The binder, an antibody Fv, covered a patch of a phage tail protein from Pseudomonadota made up of a short helix, the polar loop after it, a loop near the N-terminus, and strands bearing both hydrophobic and basic side chains.

Target: MQVTGRVFITVKGQRLRSKEGAKLRNFGEVERTGVEADTGVAGYKEATRIPEIECTLIHASDTSLSDLLNIKSENISFDTDTGRSYVLRGAWCTGAFELASGELNVKFQGMKCEEA

Starting design: VH: QVQLVQSGAEVKKPGASVKVSCKASGYTDNAIFTSWVRQAPGQGIEWMGWINPYNGDTNYAQKVQGRVTMTTDRSTSTAYMDLRSLRSDDTAVYYCAREFYEDTDDPYYPVTTQVWGQGTTVTVSS VL: DVVMTQSPLSLPVTLGQPASISCRSSQSLDGVLGFKFLNWFQQRPGQSPRRLIYKADNRDSGVPDRFSGSGSGTDFTLKISRVEAEDVGFYYCMQEINKTPTFGGGTKVEIK

Predicted starting complex, target first:
Amino acid sequence: MQVTGRVFITVKGQRLRSKEGAKLRNFGEVERTGVEADTGVAGYKEATRIPEIECTLIHASDTSLSDLLNIKSENISFDTDTGRSYVLRGAWCTGAFELASGELNVKFQGMKCEEA
Amino acid sequence: QVQLVQSGAEVKKPGASVKVSCKASGYTDNAIFTSWVRQAPGQGIEWMGWINPYNGDTNYAQKVQGRVTMTTDRSTSTAYMDLRSLRSDDTAVYYCAREFYEDTDDPYYPVTTQVWGQGTTVTVSS
Amino acid sequence: DVVMTQSPLSLPVTLGQPASISCRSSQSLDGVLGFKFLNWFQQRPGQSPRRLIYKADNRDSGVPDRFSGSGSGTDFTLKISRVEAEDVGFYYCMQEINKTPTFGGGTKVEIK
């Protein structure tokens, strides 16, 4: 699920400073991929899609968020301005890059994602 | 209860490779990371790397970067550590460790449990 | 790399008495979210390591409550409130503040 409105992201009860446009992807769904065989038999290759939150965090230019990159097995809340709440359980950080001075794009993945 | 069972001891010559396996017994869909460490005789513990079985991400210690490959096979619940271009100072006991996530009612403080394999002795000598 | 320094290197103890092991890091292990990226491990003679404490003060599952961790910043302590014979062995701290975990040199706990 992709959400383009205001979203609040919380780790250990603390709200992260994030920009609009955070995304919640692949929660609970199994990815199905069609495969064509030379014998003319179409098949499906089933893969588990990893639930993911992508967001852009805002930080002061003299403050590092590098320890967020080492989060493992934490719960992350994803709350929309429409009142829906999701929890990414057992989450880890899978990647980050600086988009601009003071703006860090971060991806969190987890074991499962549930609507609260 | 999950147990991690590692492959048996290996004796290798310098320049060879070794591949250590680490198989989980029991149900493991709540496993997250497999870490590998080693312990040279009479020495402390040295971290070698970890692998995330969900996305295949790896992270290796600088000392072994370029010589190590860590992989997983989720269908057999087995992790592998392949160390190449062996040197005598690679002689050590190699351990795998795996973390398991457990749900709780506390939304802020999930519980994890760490389980260790029995160790695999690798001896590198001419 | 973050350097981890343990003291003492050898800790002779009396059964039933408290014991304390210190670990100092070359940089702060405190995260912006209040996490403390310090773990404690036990290795009994002839056995694999075992995690005792994660995130400075959280006991791993099945770890007896006589073990406790504390500390922040660069200074951390593992305490055993009453040493038992099974507590003999080596104890290691480990940091995870960055992508390259490093261990302390170890503390040997032995019965005097």

All structures were predicted, and every verdict on binding was computed from them rather than measured. H: and L: mark the binder's heavy and light chains, each numbered sequentially, and unprefixed residues belong to the target.

At the start, CDR-H1 and CDR-H2 lay against W92 and M111, while CDR-H3 reached N75, R89 and K112. CDR-L1 sat between the loop around V11 and the helix around D67, and CDR-L3 met N70 and K72.

## Round 1: H:A31P and H:N52G

When introduced into the starting design, the first reference, H:A31P and H:N52G were predicted to impair binding. The proline rested more fully on M111 than alanine had, but glycine gave up a faint contact with W92. Nearby, H:P53 gained W92, H:Y54 traded M111 for T48, and H:I32 left S73. Proline restricts a backbone and glycine loosens it, so the loops may have shifted unfavorably.

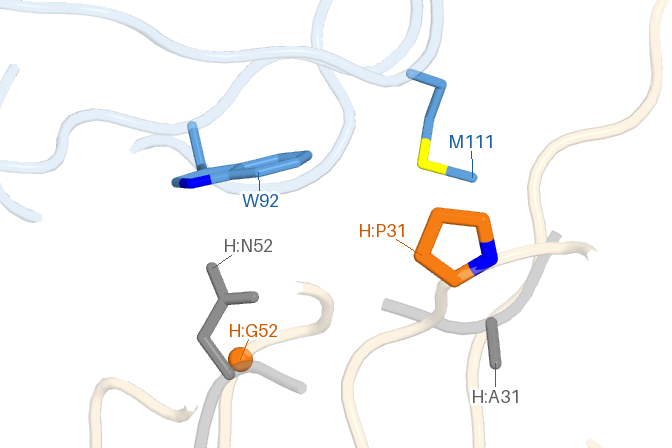
H:A31P and H:N52G beside W92 and M111, with old side chains gray, new ones orange and target residues blue. Throughout, dashed lines are the polar contacts of just the one model drawn; the description keeps to bonds found in a majority of the models.

## Round 2: H:F33K and H:P107I

The computed effect of H:F33K with H:P107I was unfavorable for binding. In the reference, H:F33 lay against K72 and W92, and the H:P107 backbone hydrogen-bonded to N75. The variant could not be placed reliably, leaving no new contacts to interpret. Replacing an aromatic ring with a positive charge near K72 was one plausible cost.

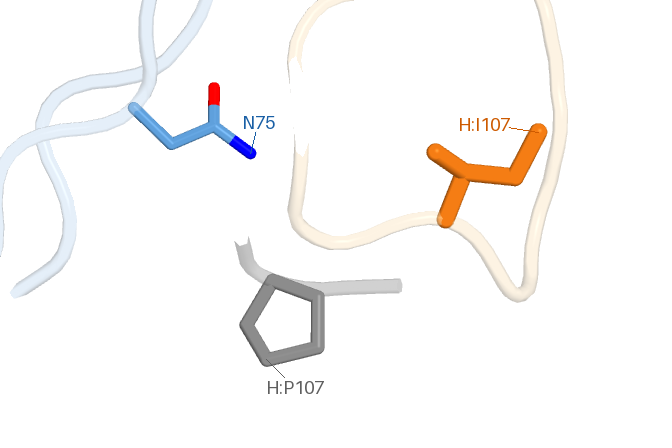
H:P107I near N75, with the variant overlaid on the earlier design's pose.

## Round 3: H:P110S and L:P101D

The variant carrying H:P110S and L:P101D looked like a better binder than the reference in the prediction. H:P110 had leaned on E74 and N75. Serine kept the E74 contact and hydrogen-bonded to the S73 backbone, which proline's side chain cannot do. L:P101 had no stable partner, whereas aspartate formed a salt bridge with K72. Either polar contact could have accounted for the gain, and both substitutions entered the reference.

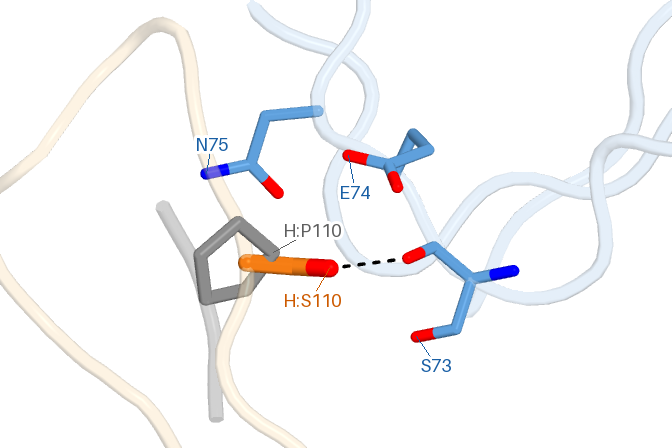
H:P110S with S73, E74 and N75.

## Round 4: L:V32I and L:N98Y

L:V32I with L:N98Y was expected to leave the strength of the complex about the same. Isoleucine retained valine's contacts with T63, L65 and D67 and added a backbone-to-backbone hydrogen bond with S64. Tyrosine exchanged a backbone hydrogen bond to N70 for packing against S66, while L:L33 lost Q14. Gains and losses may have cancelled, and the reference stood.

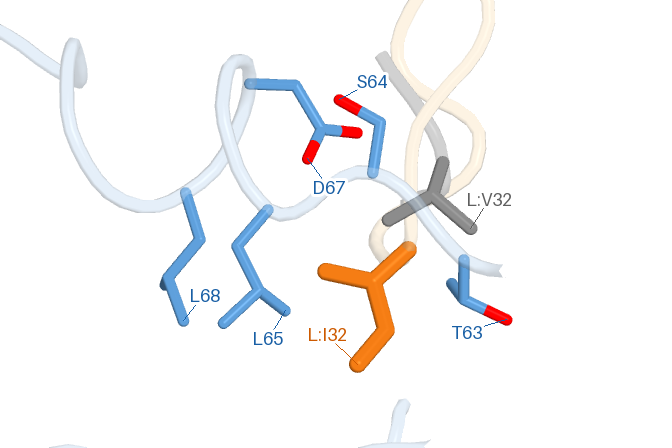
L:V32I among T63, S64, L65, D67 and L68.

## Round 5: H:Y54D and L:G31S

For this binder, H:Y54D with L:G31S greatly hindered modelled binding. Tyrosine had spanned W92 and M111, but aspartate reached only W92. Serine made fuller contact with D67, yet L:V32 lost L65, and L:L33 lost Q14 and L68. A small charged group probably suited the hydrophobic patch poorly, although the disturbance of CDR-L1 could also have been responsible.

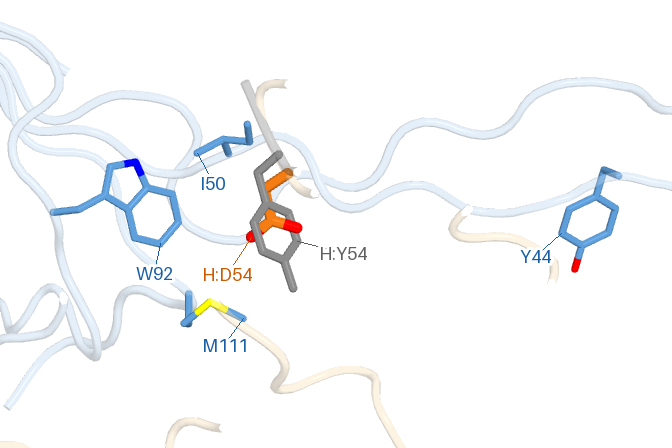
H:Y54D with Y44, I50, W92 and M111.

## Round 6: L:V32I and L:I97T

Introduced together, L:V32I and L:I97T improved predicted binding. Position L:32 again gained the S64 bond, now with another backbone hydrogen bond to Q14, and the backbones of L:L33 and L:G34 bonded to D67. Threonine only grazed N70, where L:I97 had packed. Since L:V32I had brought no net gain in round 4, its partner seemed to matter, perhaps by letting CDR-L1 settle against the helix. Both substitutions were carried forward.

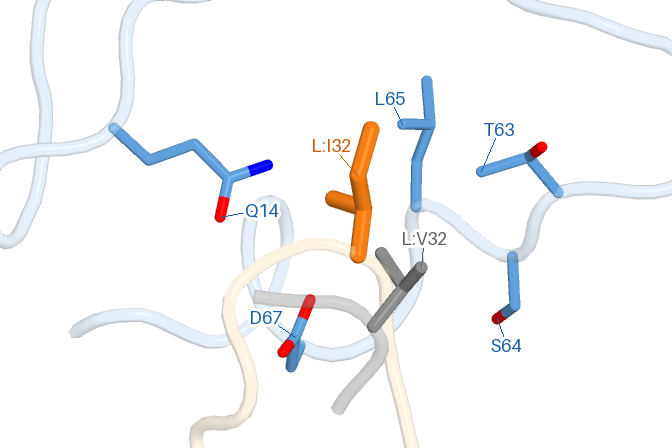
L:V32I with Q14, T63, S64, L65 and D67.

## Round 7: H:Y108F and L:E96D

The predicted effect of H:Y108F with L:E96D was unfavorable for binding. Phenylalanine kept T10 and G13 but swapped K12 for S77. The shorter acid lost glutamate's marginal contact with K72, and CDR-L1 shed backbone hydrogen bonds to S64 and D67. Reduced reach toward K72 or a looser CDR-L1 may have caused the decline.

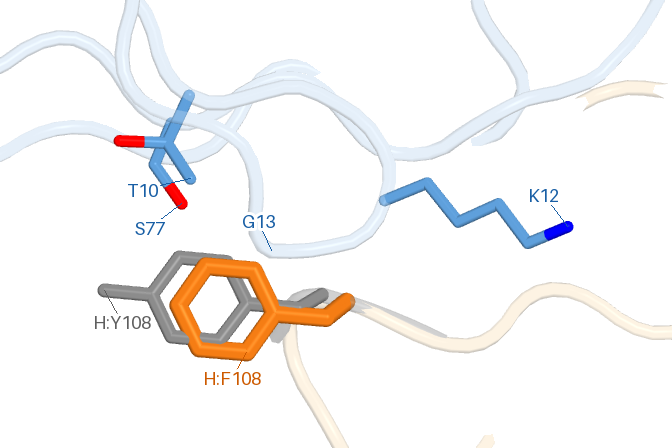
H:Y108F near T10, K12, G13 and S77.

## Round 8: L:L33R and L:F35M

L:L33R with L:F35M was expected to weaken the complex severely. Leucine and phenylalanine had together covered V11, L68 and I71, and both backbones had bonded to D67. Arginine touched only G13 and Q14, and methionine only K12 and E74. The likely cost was uncovering this hydrophobic cluster and loosening the loop's hold on D67, though the two substitutions were not tested separately.

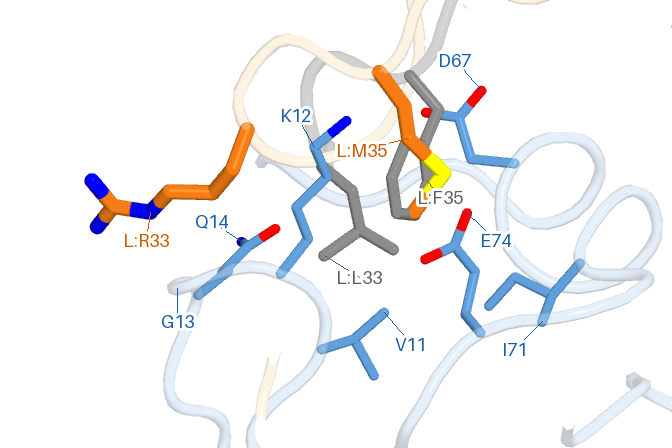
L:L33R and L:F35M with V11, K12, G13, Q14, D67, I71 and E74.

## Round 9: H:Y109N and L:N98Y

For this binder, H:Y109N with L:N98Y helped predicted binding. Asparagine at H:109 merely brushed N75, as tyrosine had. L:Y98 again traded the N70 bond for S66, but this time L:T97 also settled onto S66 and D67, and L:I32 reached L68. Broader packing along the helix may have outweighed the lost N70 contacts. L:N98Y had belonged to a neutral pair in round 4, so it could not take sole credit. This variant became the reference.

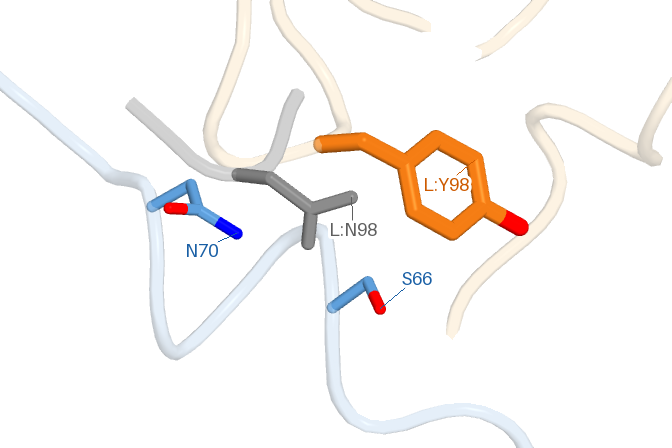
L:N98Y beside S66 and N70.

## Round 10: H:D103E and H:Y108F

When introduced into the reference, H:D103E and H:Y108F had essentially no effect on computed binding. The longer acid kept the K112 salt bridge and added one with R89, but it also approached the negative E114. Phenylalanine lay on T10 and G13, whereas tyrosine had skimmed N75 and S77. Repulsion may have offset the new contacts, and neither substitution was kept.

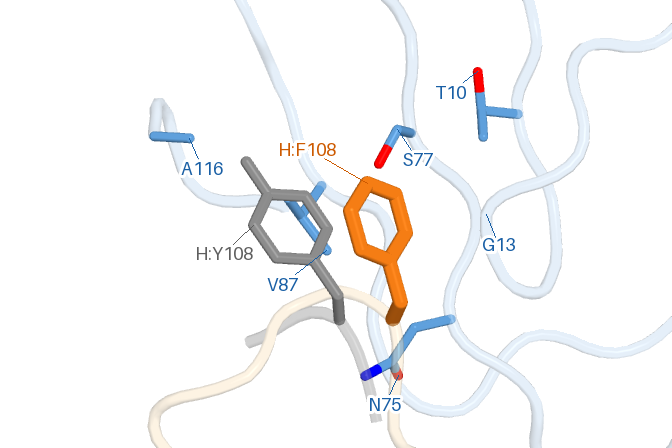
H:Y108F with T10, G13, N75 and S77.

## Round 11: H:Y54W and H:N55T

The variant with H:Y54W and H:N55T looked, as modelled, like neither a better nor a worse binder than the reference. Tryptophan covered W92 and M111 as tyrosine had, and threonine replaced several glancing contacts with packing on W92. The patch appeared to accept either aromatic ring, and the reference was retained.

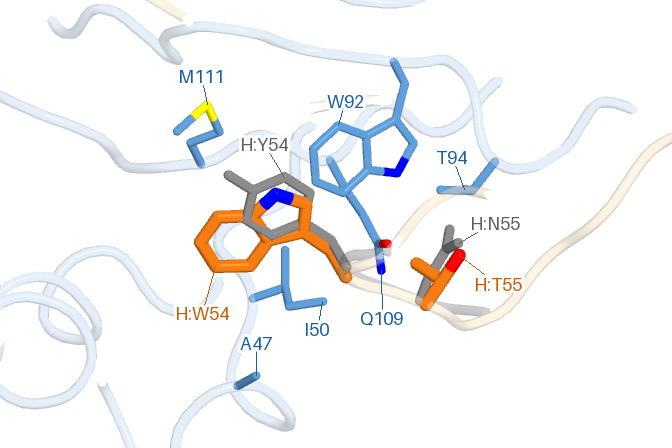
H:Y54W and H:N55T near I50, W92, T94, Q109 and M111.

## Round 12: L:F37K and L:K99N

The computed effect of L:F37K with L:K99N was strongly unfavorable for binding. Lysine replaced the ring's packing on D67 and I71 with a hydrogen bond to the N70 backbone and a salt bridge with E74. Position L:99 scarcely met N70 before or after. L:I32 lost S64 and L65, suggesting that the new polar contacts did not make up for a displaced CDR-L1.

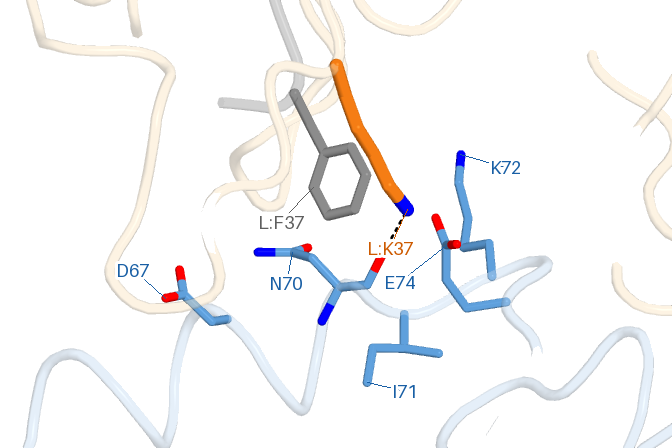
L:F37K with D67, N70, I71, K72 and E74.

## Round 13: H:S110D and L:E96G

H:S110D with L:E96G was expected to weaken the complex. Aspartate lost serine's bond to the S73 backbone and put a negative charge beside E74. Glycine removed the salt bridge that L:E96 now made with K72, and H:Y101 lost its bond to N75. Both substitutions plausibly worsened the charge match with this loop.

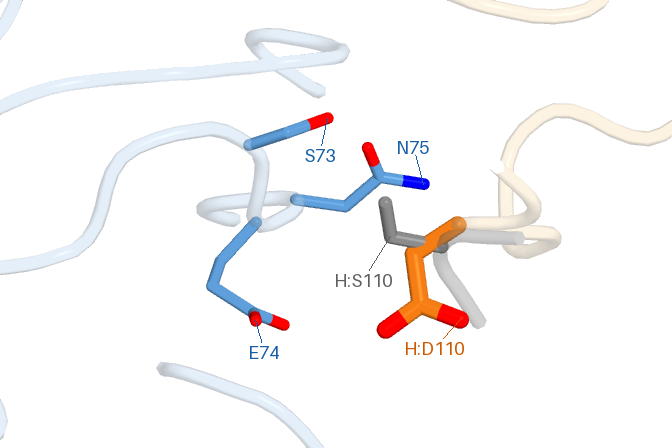
H:S110D beside S73, E74 and N75.

## Round 14: L:K36S and L:F37K

For this binder, L:K36S with L:F37K was predicted to be neutral for binding. Neither residue at L:36 had a lasting target contact. L:K37 lost I71 but stayed against D67 and hydrogen-bonded to the backbones of D67 and N70. Lysine was therefore tolerable here, and the drop in round 12 may have reflected L:K99N or the lysine's different placement. The pair was not kept.

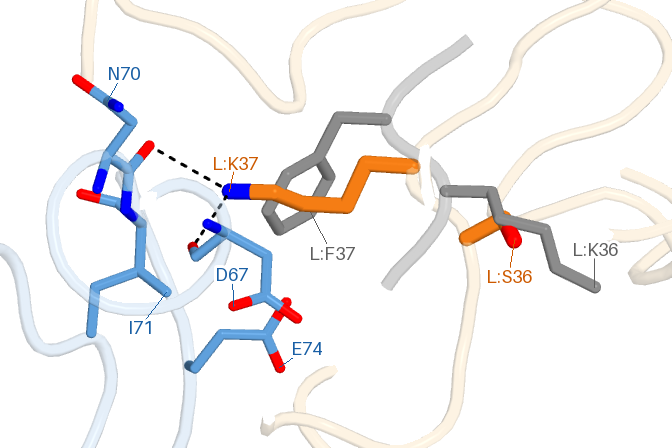
L:F37K and L:K36S with D67, N70, I71 and E74.

## What the target wanted

The best design overall came from round 9 and carried H:Y109N, H:P110S, L:V32I, L:I97T, L:N98Y and L:P101D. It was predicted to bind far better than the start, with moderate confidence in the modelled interface.

Final design: VH: QVQLVQSGAEVKKPGASVKVSCKASGYTDNAIFTSWVRQAPGQGIEWMGWINPYNGDTNYAQKVQGRVTMTTDRSTSTAYMDLRSLRSDDTAVYYCAREFYEDTDDPYNSVTTQVWGQGTTVTVSS VL: DVVMTQSPLSLPVTLGQPASISCRSSQSLDGILGFKFLNWFQQRPGQSPRRLIYKADNRDSGVPDRFSGSGSGTDFTLKISRVEAEDVGFYYCMQETYKTDTFGGGTKVEIK

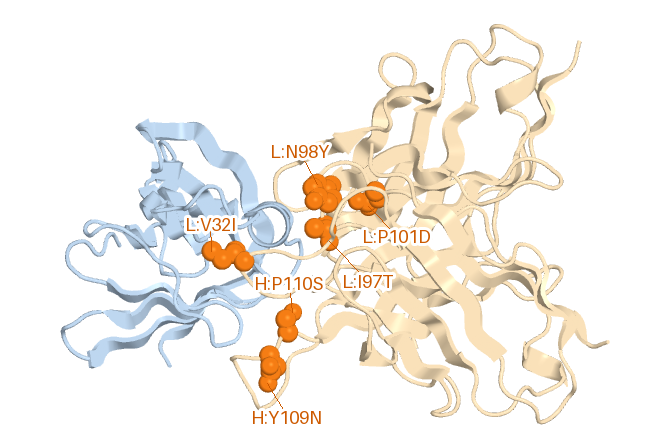
The final complex, with the target pale blue, the binder pale orange and side chains that differ from the start as orange spheres.

The predictions favored hydrophobic side chains at L:32, L:33 and L:35 over V11, L65, L68 and I71, with the CDR-L1 backbone bonded to S64 and D67, and L:T97 and L:Y98 along the helix. At the polar loop, they favored acids at L:96 and L:101 facing K72, and a small neutral hydrogen-bond donor at H:110. On the strands, they favored an aromatic ring at H:54 across W92 and M111, supported by H:F33, and accepted either acid at H:103 opposite K112. H:Y101 and L:K55 also carried contacts but were never varied.

Because substitutions came in pairs, the warnings remained inferences. The predictions disfavored designs that put charge at H:33, H:54 or L:33, set an acid beside E74, shortened L:E96, or drew L:I32 away from S64 and L65.